# Nanobody recognition of a DUF3194 domain

The target was a DUF3194 domain-containing protein from the archaeal family Thermofilaceae, and the sequence used may represent only one domain of it. Its binding site spanned a helix, neighboring strands and nearby loops, with hydrophobic side chains lying among polar and charged ones.

Target sequence: MSRPYFDGVVDLVLQYILKRVEEELPHDPSLQVAVSISMGEDWPYEFSIEVQLDSRVYDRERLEKTVNKIIEEAVKIAEKALREKGLAPLP

The binder was a nanobody of 117 residues. Both chains are numbered sequentially, without an antibody numbering scheme.

Starting nanobody: EVQLVESGGGLVQPGGSLRLSCAASGGTDTDYTMGWFRQAPGKEREFVAAIYMEKGITAYADSVKGRFTISADNSKNTAYLQMNSLKPEDTAVYYCAKLRSDGSSDWGQGTLVTVSS

A model of the two together, with the target as the first chain:
């Protein structure tokens, strides 16, 4: 196992996603969140985030807008964190 | 310094159940996420489930959704992972982690779960 696991980045992104989902879609015990986070095998490491939301309270349009907004924010956070660790290309 | 104490791993037959616990000692904040990750031999560590302790919102990897349930007891800073309908592909070392909004994290030493007939 030689490919690095980027502990701080995945952790940061996951915590951010969960906090932001609750802020945007509060008080929904039916809310289901599926998160997939992956990293490419070689430099420059590609960072990929997938989020799916399912709710009996909020309609599909609201869920899709929320996912798109949070993914955009999370990608920026991940890219910044990777640059600070020297694991992403400079802009 | 936060210490994480994991328990509940073991050997189980396919279709069986196990319950993992992770207790965090130290700290008084509730603005953190408790998560479970797993790593099978020769594979990358992967996300399994997480719970945002303050609000109770949960997330699951697609591969465990509907079979695993994460829950929490905030008064004890403890998260639980109920694993049902276990499959051989669930075999891994399971790690708990305390994840904070500042990007810092603490990790347990892992507990082995083996699903085999």
């Amino acid at each position: 196992m030689s490919r690095p696991y980027f502990d701080g980045v995945v952790d940061l992104v996951l915590q951010y996603i969960l906090k932001r989902v609750e802020e945007e879609l509060p008080h929904d015990p039916s809310l289901q969140v599926a998160v997939s986070i992956s990293m490419g095998e070689d430099w420059p490491y590609e960072f990929s985030i997938e989020v799916q939301l399912d709710s009996r309270v909020y309609d599909r349009e609201r869920l899709e807008k929320t996912v798109n907004k949070i993914i955009e924010e999370a990608v920026k956070i991940a890219e910044k964190a990777l640059r600070e660790k020297g694991l992403a290309p400079l802009p | 310094e936060v210490q994480l104490v994991e328990s509940g791993g073991g050997l189980v037959q396919p279709g069986g159940s196990l319950r993992l616990s992770c207790a965090a000692s130290g700290g008084t904040d509730t603005d953190y996420t408790m998560g479970w990750f797993r790593q099978a031999p020769g594979k990358e560590r992967e996300f399994v489930a997480a719970i945002y302790m303050e609000k109770g919102i949960t997330a699951y990897a697609d591969s465990v959704k509907g079979r695993f349930t994460i829950s929490a007891d905030n008064s004890k800073n403890t998260a639980y992972l109920q694993m049902n309908s276990l499959k051989p592909e669930d075999t891994a070392v399971y790690y708990c982690a305390k994840l904070r909004s500042d990007g810092s994290s603490d990790w347990g030493q892992g507990t082995l779960v083996t699903v085999s007939s």

All structures and outcomes here are computed predictions, plausible but untested by experiment.

In the starting model, the nanobody's three complementarity-determining loops all met the target. CDR1 faced the target's Gln15 and Lys19, CDR2 lay against Lys19, Val21, Glu22 and Val33, and CDR3 reached Asp11. In the nanobody framework, Phe47 rested on the target's Leu14, and Tyr60 formed backbone hydrogen bonds with its Val33 and Val35. Each step edited the reference, meaning the best nanobody up to that point, and was compared with it.

## Step 1. Position 33

Changing threonine 33 to asparagine in CDR1 made predicted affinity much lower. Thr33 had hydrogen-bonded to the target's Gln15, both through the backbone and through its side chain, whereas the variant could not be placed reliably on the target. Asparagine is also polar, but its amide reaches farther than a threonine hydroxyl and may have fitted this close approach poorly. The edit was dropped.

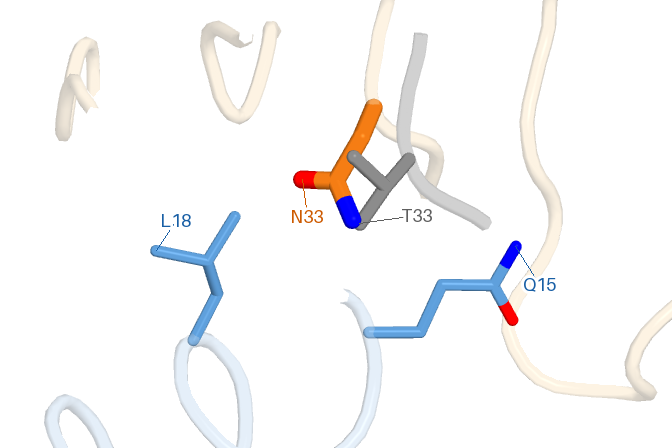
Threonine 33 to asparagine near the target's Gln15 and Leu18, with the old side chain in gray, the new one in orange and target residues in blue. Each close-up shows one of several predicted models, with close polar atoms joined by dashes; the text follows the consensus of the predictions, so the two can differ.

## Step 2. Positions 52 and 57

Two CDR2 edits, tyrosine 52 to leucine and isoleucine 57 to histidine, together gave far lower predicted affinity. Tyr52 had lain against the target's Lys19, and Ile57 against its Val21, Glu22 and Val33. Leucine offers a smaller surface to the lysine chain, while histidine puts a short polar ring beside the valines. Either could have mattered, but the model gave no dependable complex, and neither edit was kept.

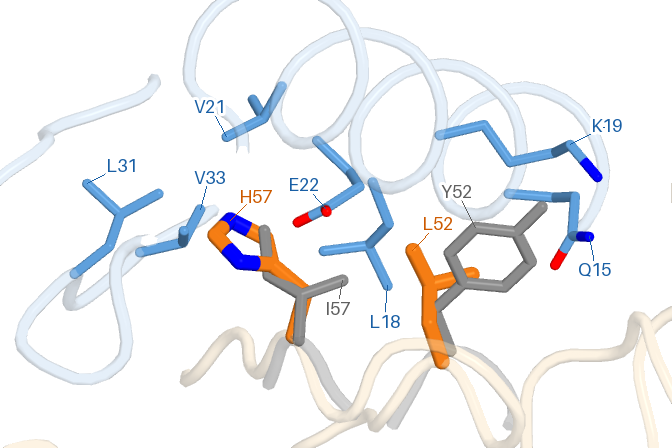
Tyrosine 52 to leucine and isoleucine 57 to histidine, with the target's Lys19, Val21, Glu22 and Val33.

## Step 3. Positions 59 and 99

Predicted affinity was much lower with alanine 59 to valine in CDR2 and leucine 99 to glutamine in CDR3. Ala59 had contacted the target's Val33, and Leu99 its Asp11. The variant's binding mode was uncertain. Valine branches close to the backbone and might have crowded the target strand, or glutamine might have removed useful nonpolar surface. Both were discarded.

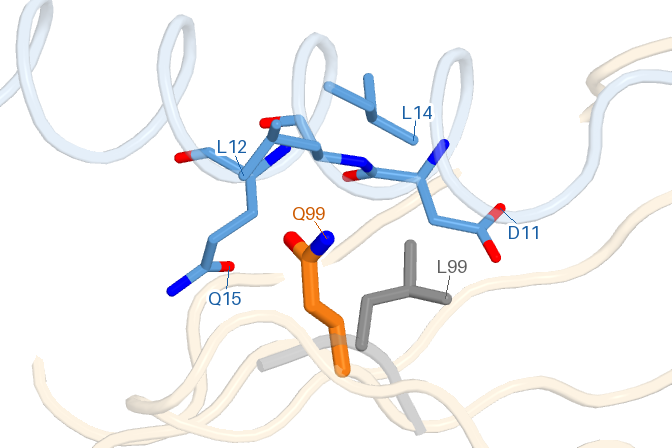
Leucine 99 to glutamine near the target's Asp11 and Leu14, with the variant laid onto the earlier design's pose.

## Step 4. Position 100

Arginine 100 to lysine, in CDR3, left predicted affinity about the same. Both side chains only grazed the target's Gln15. Exchanging one long, positive residue for another at the rim of the interface probably altered little, and the reference kept its arginine.

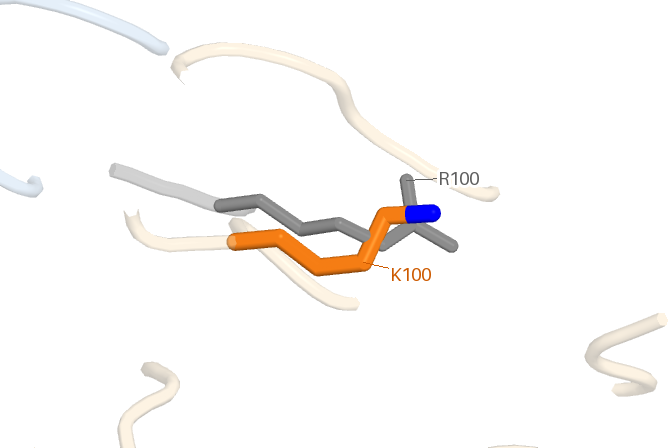
Arginine 100 to lysine, with no target residue close enough to be drawn.

## Step 5. Position 32

With tyrosine 32 to asparagine in CDR1, predicted affinity was lower. Tyr32 had only brushed the target's Gln15, yet the variant had no well-defined position on the target. So faint a contact did not explain the result. The ring may instead have supported the loop between Asp31 and Thr33, both of which engaged the target. Tyrosine stayed.

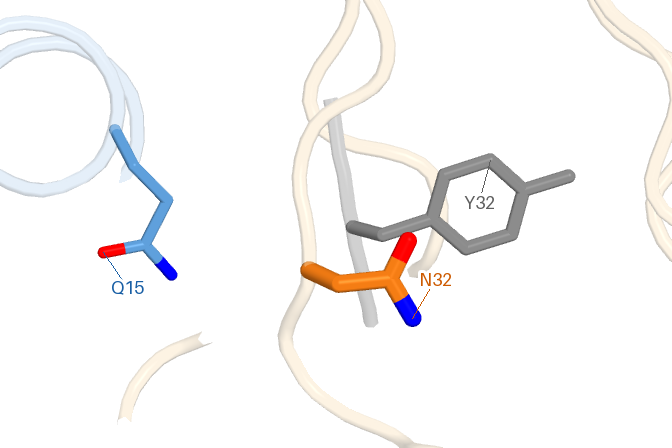
Tyrosine 32 to asparagine beside the target's Gln15.

## Step 6. Positions 32 and 105

Combining tyrosine 32 to aspartate with serine 105 to glycine led to much lower predicted affinity. Tyr32 lay at the edge of the target's Gln15, while Ser105 in CDR3 had been hydrogen-bonded to its Asp11. Glycine has no hydroxyl to offer a carboxylate, and aspartate again removed the CDR1 ring. No reliable complex emerged to distinguish these explanations, and the pair was dropped.

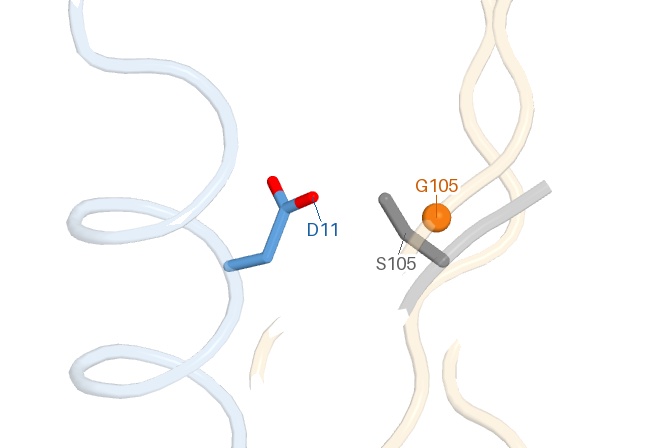
Serine 105 to glycine opposite the target's Asp11.

## Step 7. Positions 59 and 100

Alanine 59 to tyrosine, made alongside arginine 100 to glutamine, also gave far lower predicted affinity. Ala59 had sat against the target's Val33, and Arg100 had hardly reached its Gln15. The model could not settle on an arrangement for the variant. A rigid ring in place of a methyl group could have been hard to accommodate, although the lost positive charge could also have contributed. The reference was unchanged.

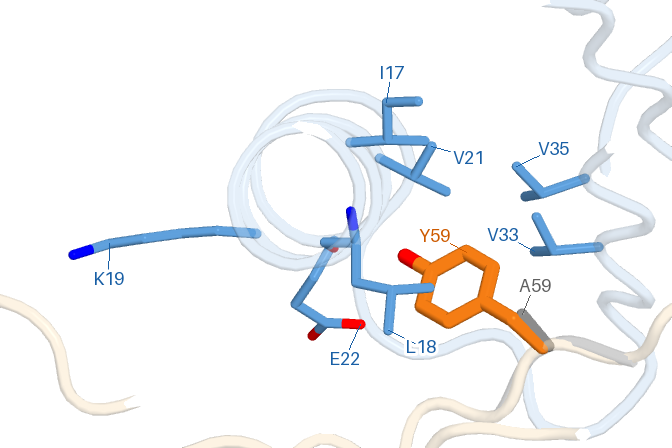
Alanine 59 to tyrosine near the target's Leu18, Val33 and Val35, with the variant laid onto the earlier design's pose.

## Step 8. Position 33

For threonine 33 to methionine, predicted affinity was much lower. Methionine lacks the hydroxyl that had hydrogen-bonded to the target's Gln15, and no trustworthy pose was found. Since polar asparagine had also fared badly, excess length seemed a likelier common cause than polarity. Threonine was retained.

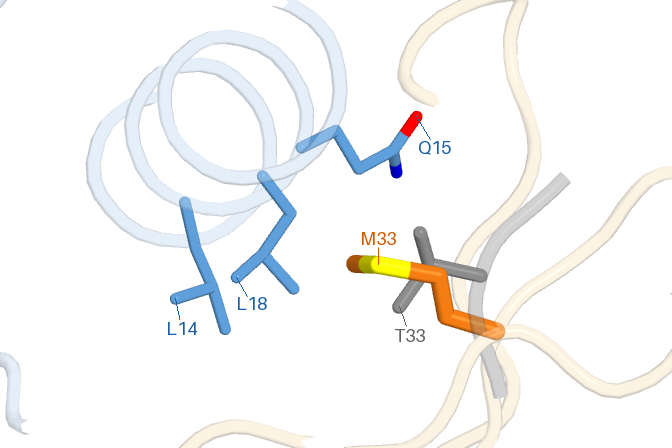
Threonine 33 to methionine among the target's Leu14, Gln15 and Leu18.

## Step 9. Positions 58 and 101

The pairing of threonine 58 to valine in CDR2 with serine 101 to alanine in CDR3 had lower predicted affinity. Thr58 had made only glancing contact with the target's Val33, and Ser101 with its Leu12 and Gln15. Each edit removed a hydroxyl, and the variant's placement became uncertain, but these weak contacts offered no clear reason. Neither edit went forward.

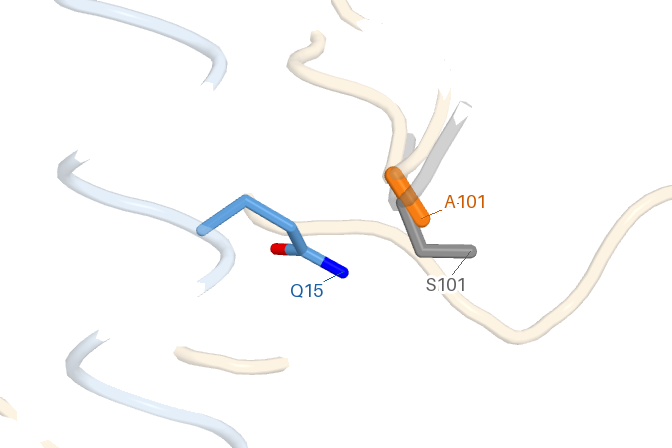
Serine 101 to alanine near the target's Gln15.

## Step 10. Positions 58 and 102

Predicted affinity was higher after threonine 58 to histidine and aspartate 102 to tyrosine. His58 grazed the target's Leu18 as well as the Val33 that threonine had brushed. In CDR3, Asp102 had lightly touched the target's Leu12, whereas Tyr102 made no lasting contact. Elsewhere, the nanobody's Leu99 gained packing against the target's Leu14.

The benefit may therefore have been indirect, through loop positioning or the removal of a negative charge from a loop that faced the target's Asp11. Neither edit could be credited alone, and both entered the new reference.

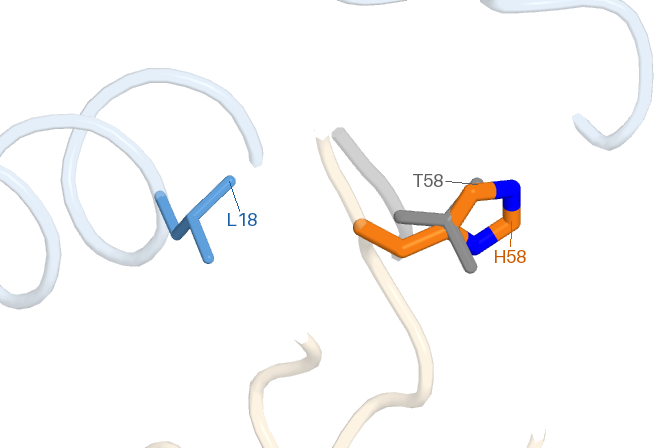
Threonine 58 to histidine near the target's Leu18.

## Step 11. Position 57

The single edit isoleucine 57 to arginine gave higher predicted affinity. In the reference, Ile57 had packed against the target's Leu18, Val21 and Glu22. Arginine kept Leu18 and Glu22, exchanged Val21 for the target's Leu31, and formed a salt bridge with Glu22.

Arginine probably suited this spot because its hydrocarbon stem could cover the leucines while its charged tip met the carboxylate. The gain came even though the nanobody's Thr33 lost its backbone hydrogen bond to the target's Gln15. Arg57 was carried forward.

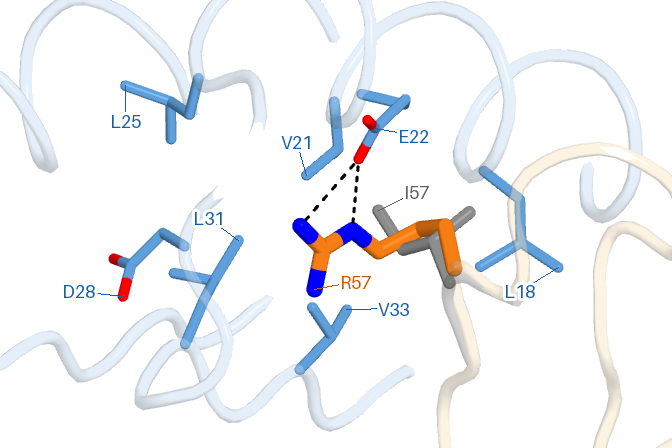
Isoleucine 57 to arginine among the target's Leu18, Val21, Glu22 and Leu31.

## Step 12. Positions 58 and 105

Histidine 58 to isoleucine, together with serine 105 to histidine, made predicted affinity lower. Ile58 kept the same faint contacts with the target's Leu18 and Val33. His105 lay against the target's Asp11 without the hydrogen bond that serine had made.

Elsewhere in the nanobody, Thr33 recovered its backbone bond to the target's Gln15, Ala50 and Ala59 gained contact with the target's Leu14 and Leu18 respectively, and Phe37 lost contact with Leu14. The missing bond to Asp11 was a plausible cost, though it was not isolated. Both edits were set aside.

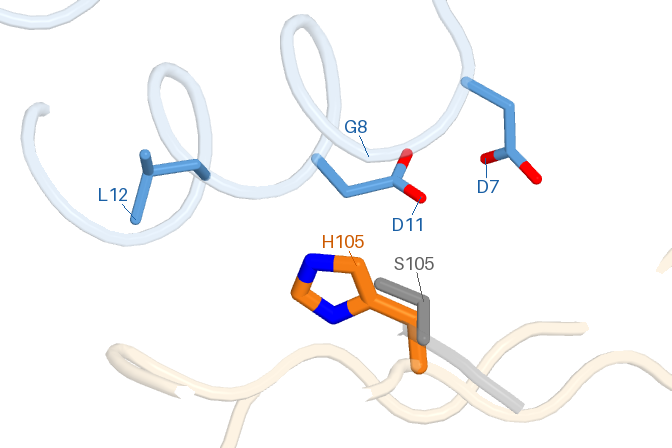
Serine 105 to histidine near the target's Asp7, Asp11 and Leu12.

## Step 13. Positions 33 and 58

With threonine 33 to isoleucine and histidine 58 to proline, predicted affinity was essentially unchanged. Thr33 had by then been packing against the target's Gln15, and isoleucine contacted its Leu18 instead. Pro58 only brushed the target's Val33. The nanobody also lost the Asp31 salt bridge to Lys19, the Arg57 contact with Leu18 and the Leu99 contact with Asp11.

New hydrophobic packing may have offset these losses. Isoleucine shares threonine's compact, branched shape, which could explain why it was tolerated without a hydroxyl. The reference stayed as it was.

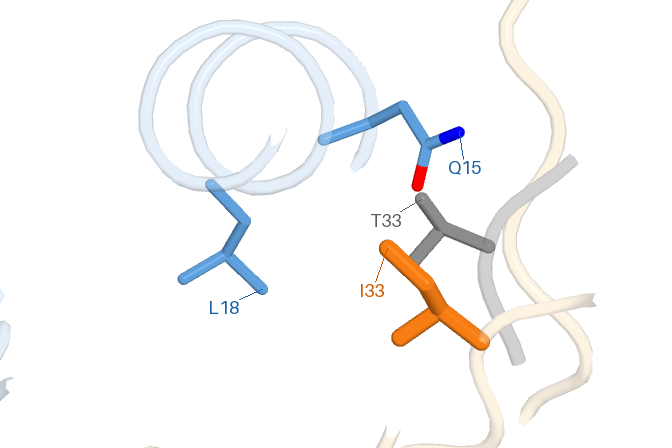
Threonine 33 to isoleucine beside the target's Gln15 and Leu18.

## Step 14. Positions 32 and 57

Much lower predicted affinity followed tyrosine 32 to lysine and arginine 57 to asparagine. Short, neutral asparagine could not reproduce the salt bridge to the target's Glu22 and was unlikely to span its Leu18 and Leu31. Lysine also removed the ring that had grazed the target's Gln15. The variant had no reliable pose, both changes were plausible causes, and both were rejected.

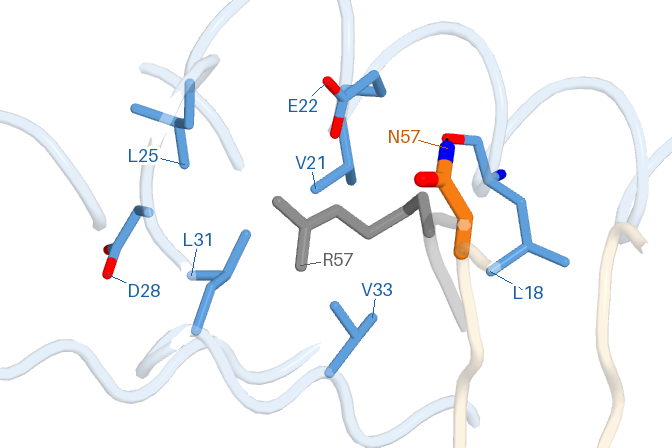
Arginine 57 to asparagine near the target's Leu18, Glu22, Asp28 and Leu31.

## Step 15. Position 51

Isoleucine 51 to proline, at the base of CDR2, gave far lower predicted affinity. Ile51 had scarcely contacted the target's Leu18, yet the model could no longer position the nanobody with confidence. Proline restricts the backbone and lacks an amide hydrogen, so it may have distorted the support for Tyr52 and the rest of the loop. Isoleucine was kept.

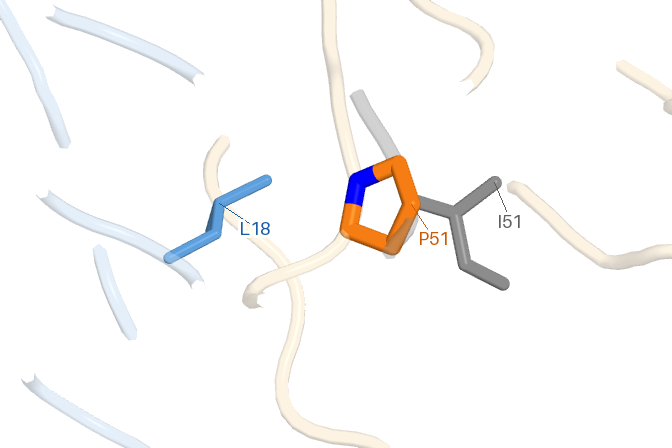
Isoleucine 51 to proline near the target's Leu18, with the variant laid onto the earlier design's pose.

## Step 16. Positions 55 and 59

Predicted affinity was much lower when lysine 55 to arginine accompanied alanine 59 to tyrosine. Lys55 had rested on the target's Glu22, and Ala59 on its Val33, but the variant's contacts could not be established. Arginine preserved the charge, and tyrosine 59 had already appeared in a poorly performing pair. This made the ring the likelier cause, without proving it. Neither edit was adopted.

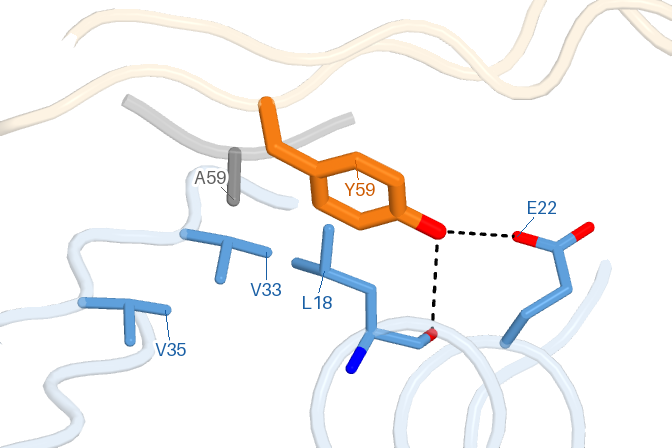
Alanine 59 to tyrosine among the target's Leu18, Glu22, Val33 and Val35.

## Step 17. Positions 33 and 59

Threonine 33 to serine and alanine 59 to methionine together produced higher predicted affinity. Where Thr33 had simply packed against the target's Gln15, Ser33 made both backbone and side-chain hydrogen bonds to it. Met59 extended alanine's contact with the target's Val33 to Leu14, Leu18 and Val35, while the nanobody's Leu99 lost its contact with Leu14.

Unbranched, flexible methionine could apparently thread between helix and strand in a way that valine and tyrosine might not. The small serine may have let Gln15 approach more easily. Their separate contributions were unknown, and both joined the reference.

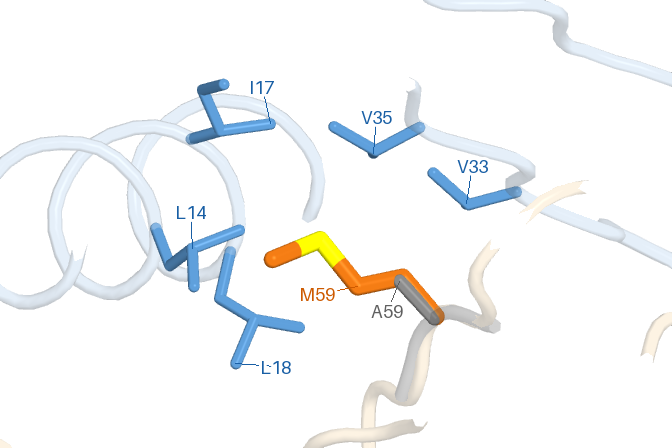
Alanine 59 to methionine among the target's Leu14, Leu18, Val33 and Val35.

## Step 18. Position 54

Reversing a CDR2 charge, glutamate 54 to lysine, made no appreciable difference to predicted affinity. Neither residue had a persistent contact with the target, which suggested that this side chain mainly faced solvent. Glutamate remained.

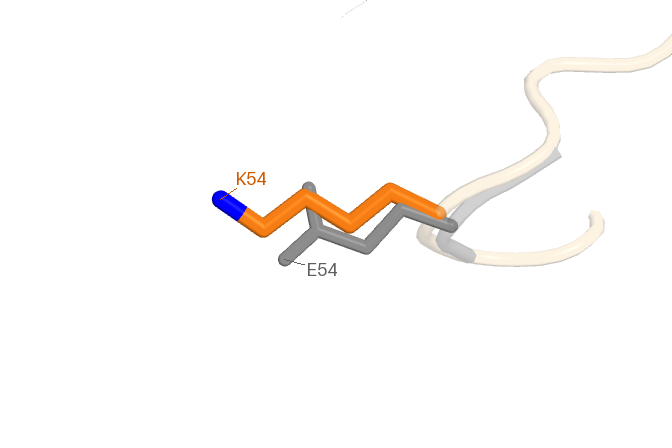
Glutamate 54 to lysine, with no target residue near enough to be drawn.

## Step 19. Positions 31 and 100

For aspartate 31 to tyrosine with arginine 100 to tyrosine, predicted affinity was far lower. Asp31 had formed a salt bridge with the target's Lys19, while Arg100 had skimmed its Leu12 and Gln15. No convincing complex was obtained. Losing the charge pair may have contributed, but step 13 had tolerated that loss, so the added rings or the removal of Arg100's charge may also have mattered. The pair was dropped.

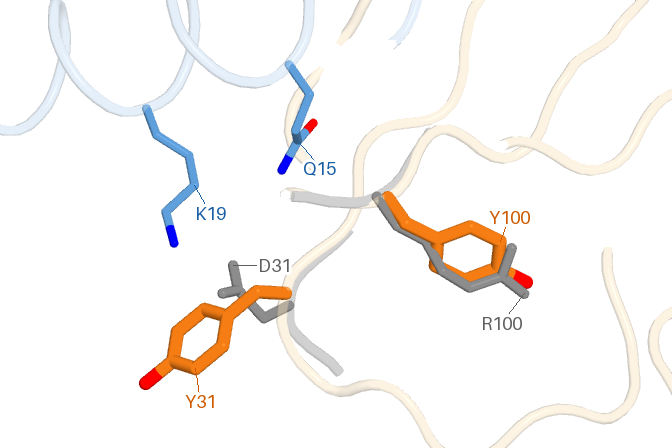
Aspartate 31 to tyrosine and arginine 100 to tyrosine near the target's Gln15 and Lys19, with the variant laid onto the earlier design's pose.

## The resulting nanobody

The best design was the reference from step 17, which differed from the start by Ser33, Arg57, His58, Met59 and Tyr102. Its predicted affinity was much higher than that of the starting nanobody, and its interface was modelled with confidence.

Final nanobody: EVQLVESGGGLVQPGGSLRLSCAASGGTDTDYSMGWFRQAPGKEREFVAAIYMEKGRHMYADSVKGRFTISADNSKNTAYLQMNSLKPEDTAVYYCAKLRSYGSSDWGQGTLVTVSS

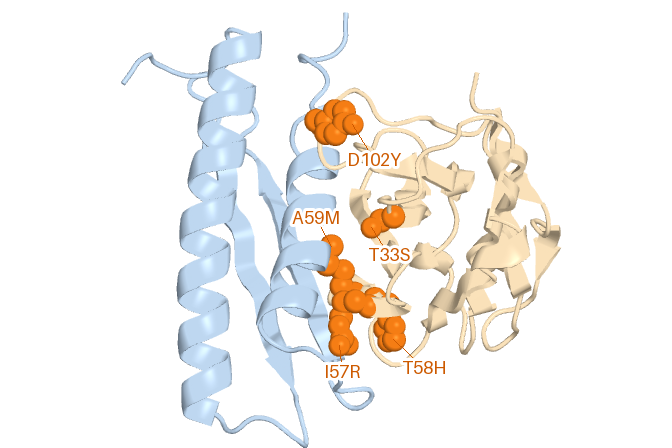
The final complex, with the target in pale blue, the nanobody in pale orange and the side chains that differ from the start as orange spheres.

## What the target asks of a binder

The predictions favored covering the target's hydrophobic patch of Leu14, Leu18, Val33 and Val35. Flexible methionine at nanobody position 59 reached across it, with Phe37 and Phe47 on Leu14 and Tyr52 on Leu18 and Lys19. The backbone of the nanobody's Tyr60 paired with the target strand at Val33 and Val35.

Around this patch, the models favored complementary polar groups. The clearest case was a long, positive side chain at nanobody position 57, where arginine covered the target's Leu18 and Leu31, paired with Glu22 and, in the final model, hydrogen-bonded to the backbone of Asp28. Small hydroxyl-bearing residues suited positions 33 and 105, facing the target's Gln15 and Asp11. Nanobody Asp31 and Glu44 formed salt bridges with the target's Lys19 and Arg3, while Lys55 lay against Glu22, Leu99 lay against Asp11, and Trp107 hydrogen-bonded to Asp7.

The predictions argued against asparagine or methionine at nanobody position 33, proline at 51, and replacing Tyr32 with a polar, nonaromatic residue. On the weaker evidence of paired edits, they also disfavored valine or tyrosine at 59, shorter polar residues at 57, and giving up Ser105. Lysine at 54 or 100 made little predicted difference, but the results at 32 and 51 suggested that residues with little target contact could still be needed to hold a binding loop in shape.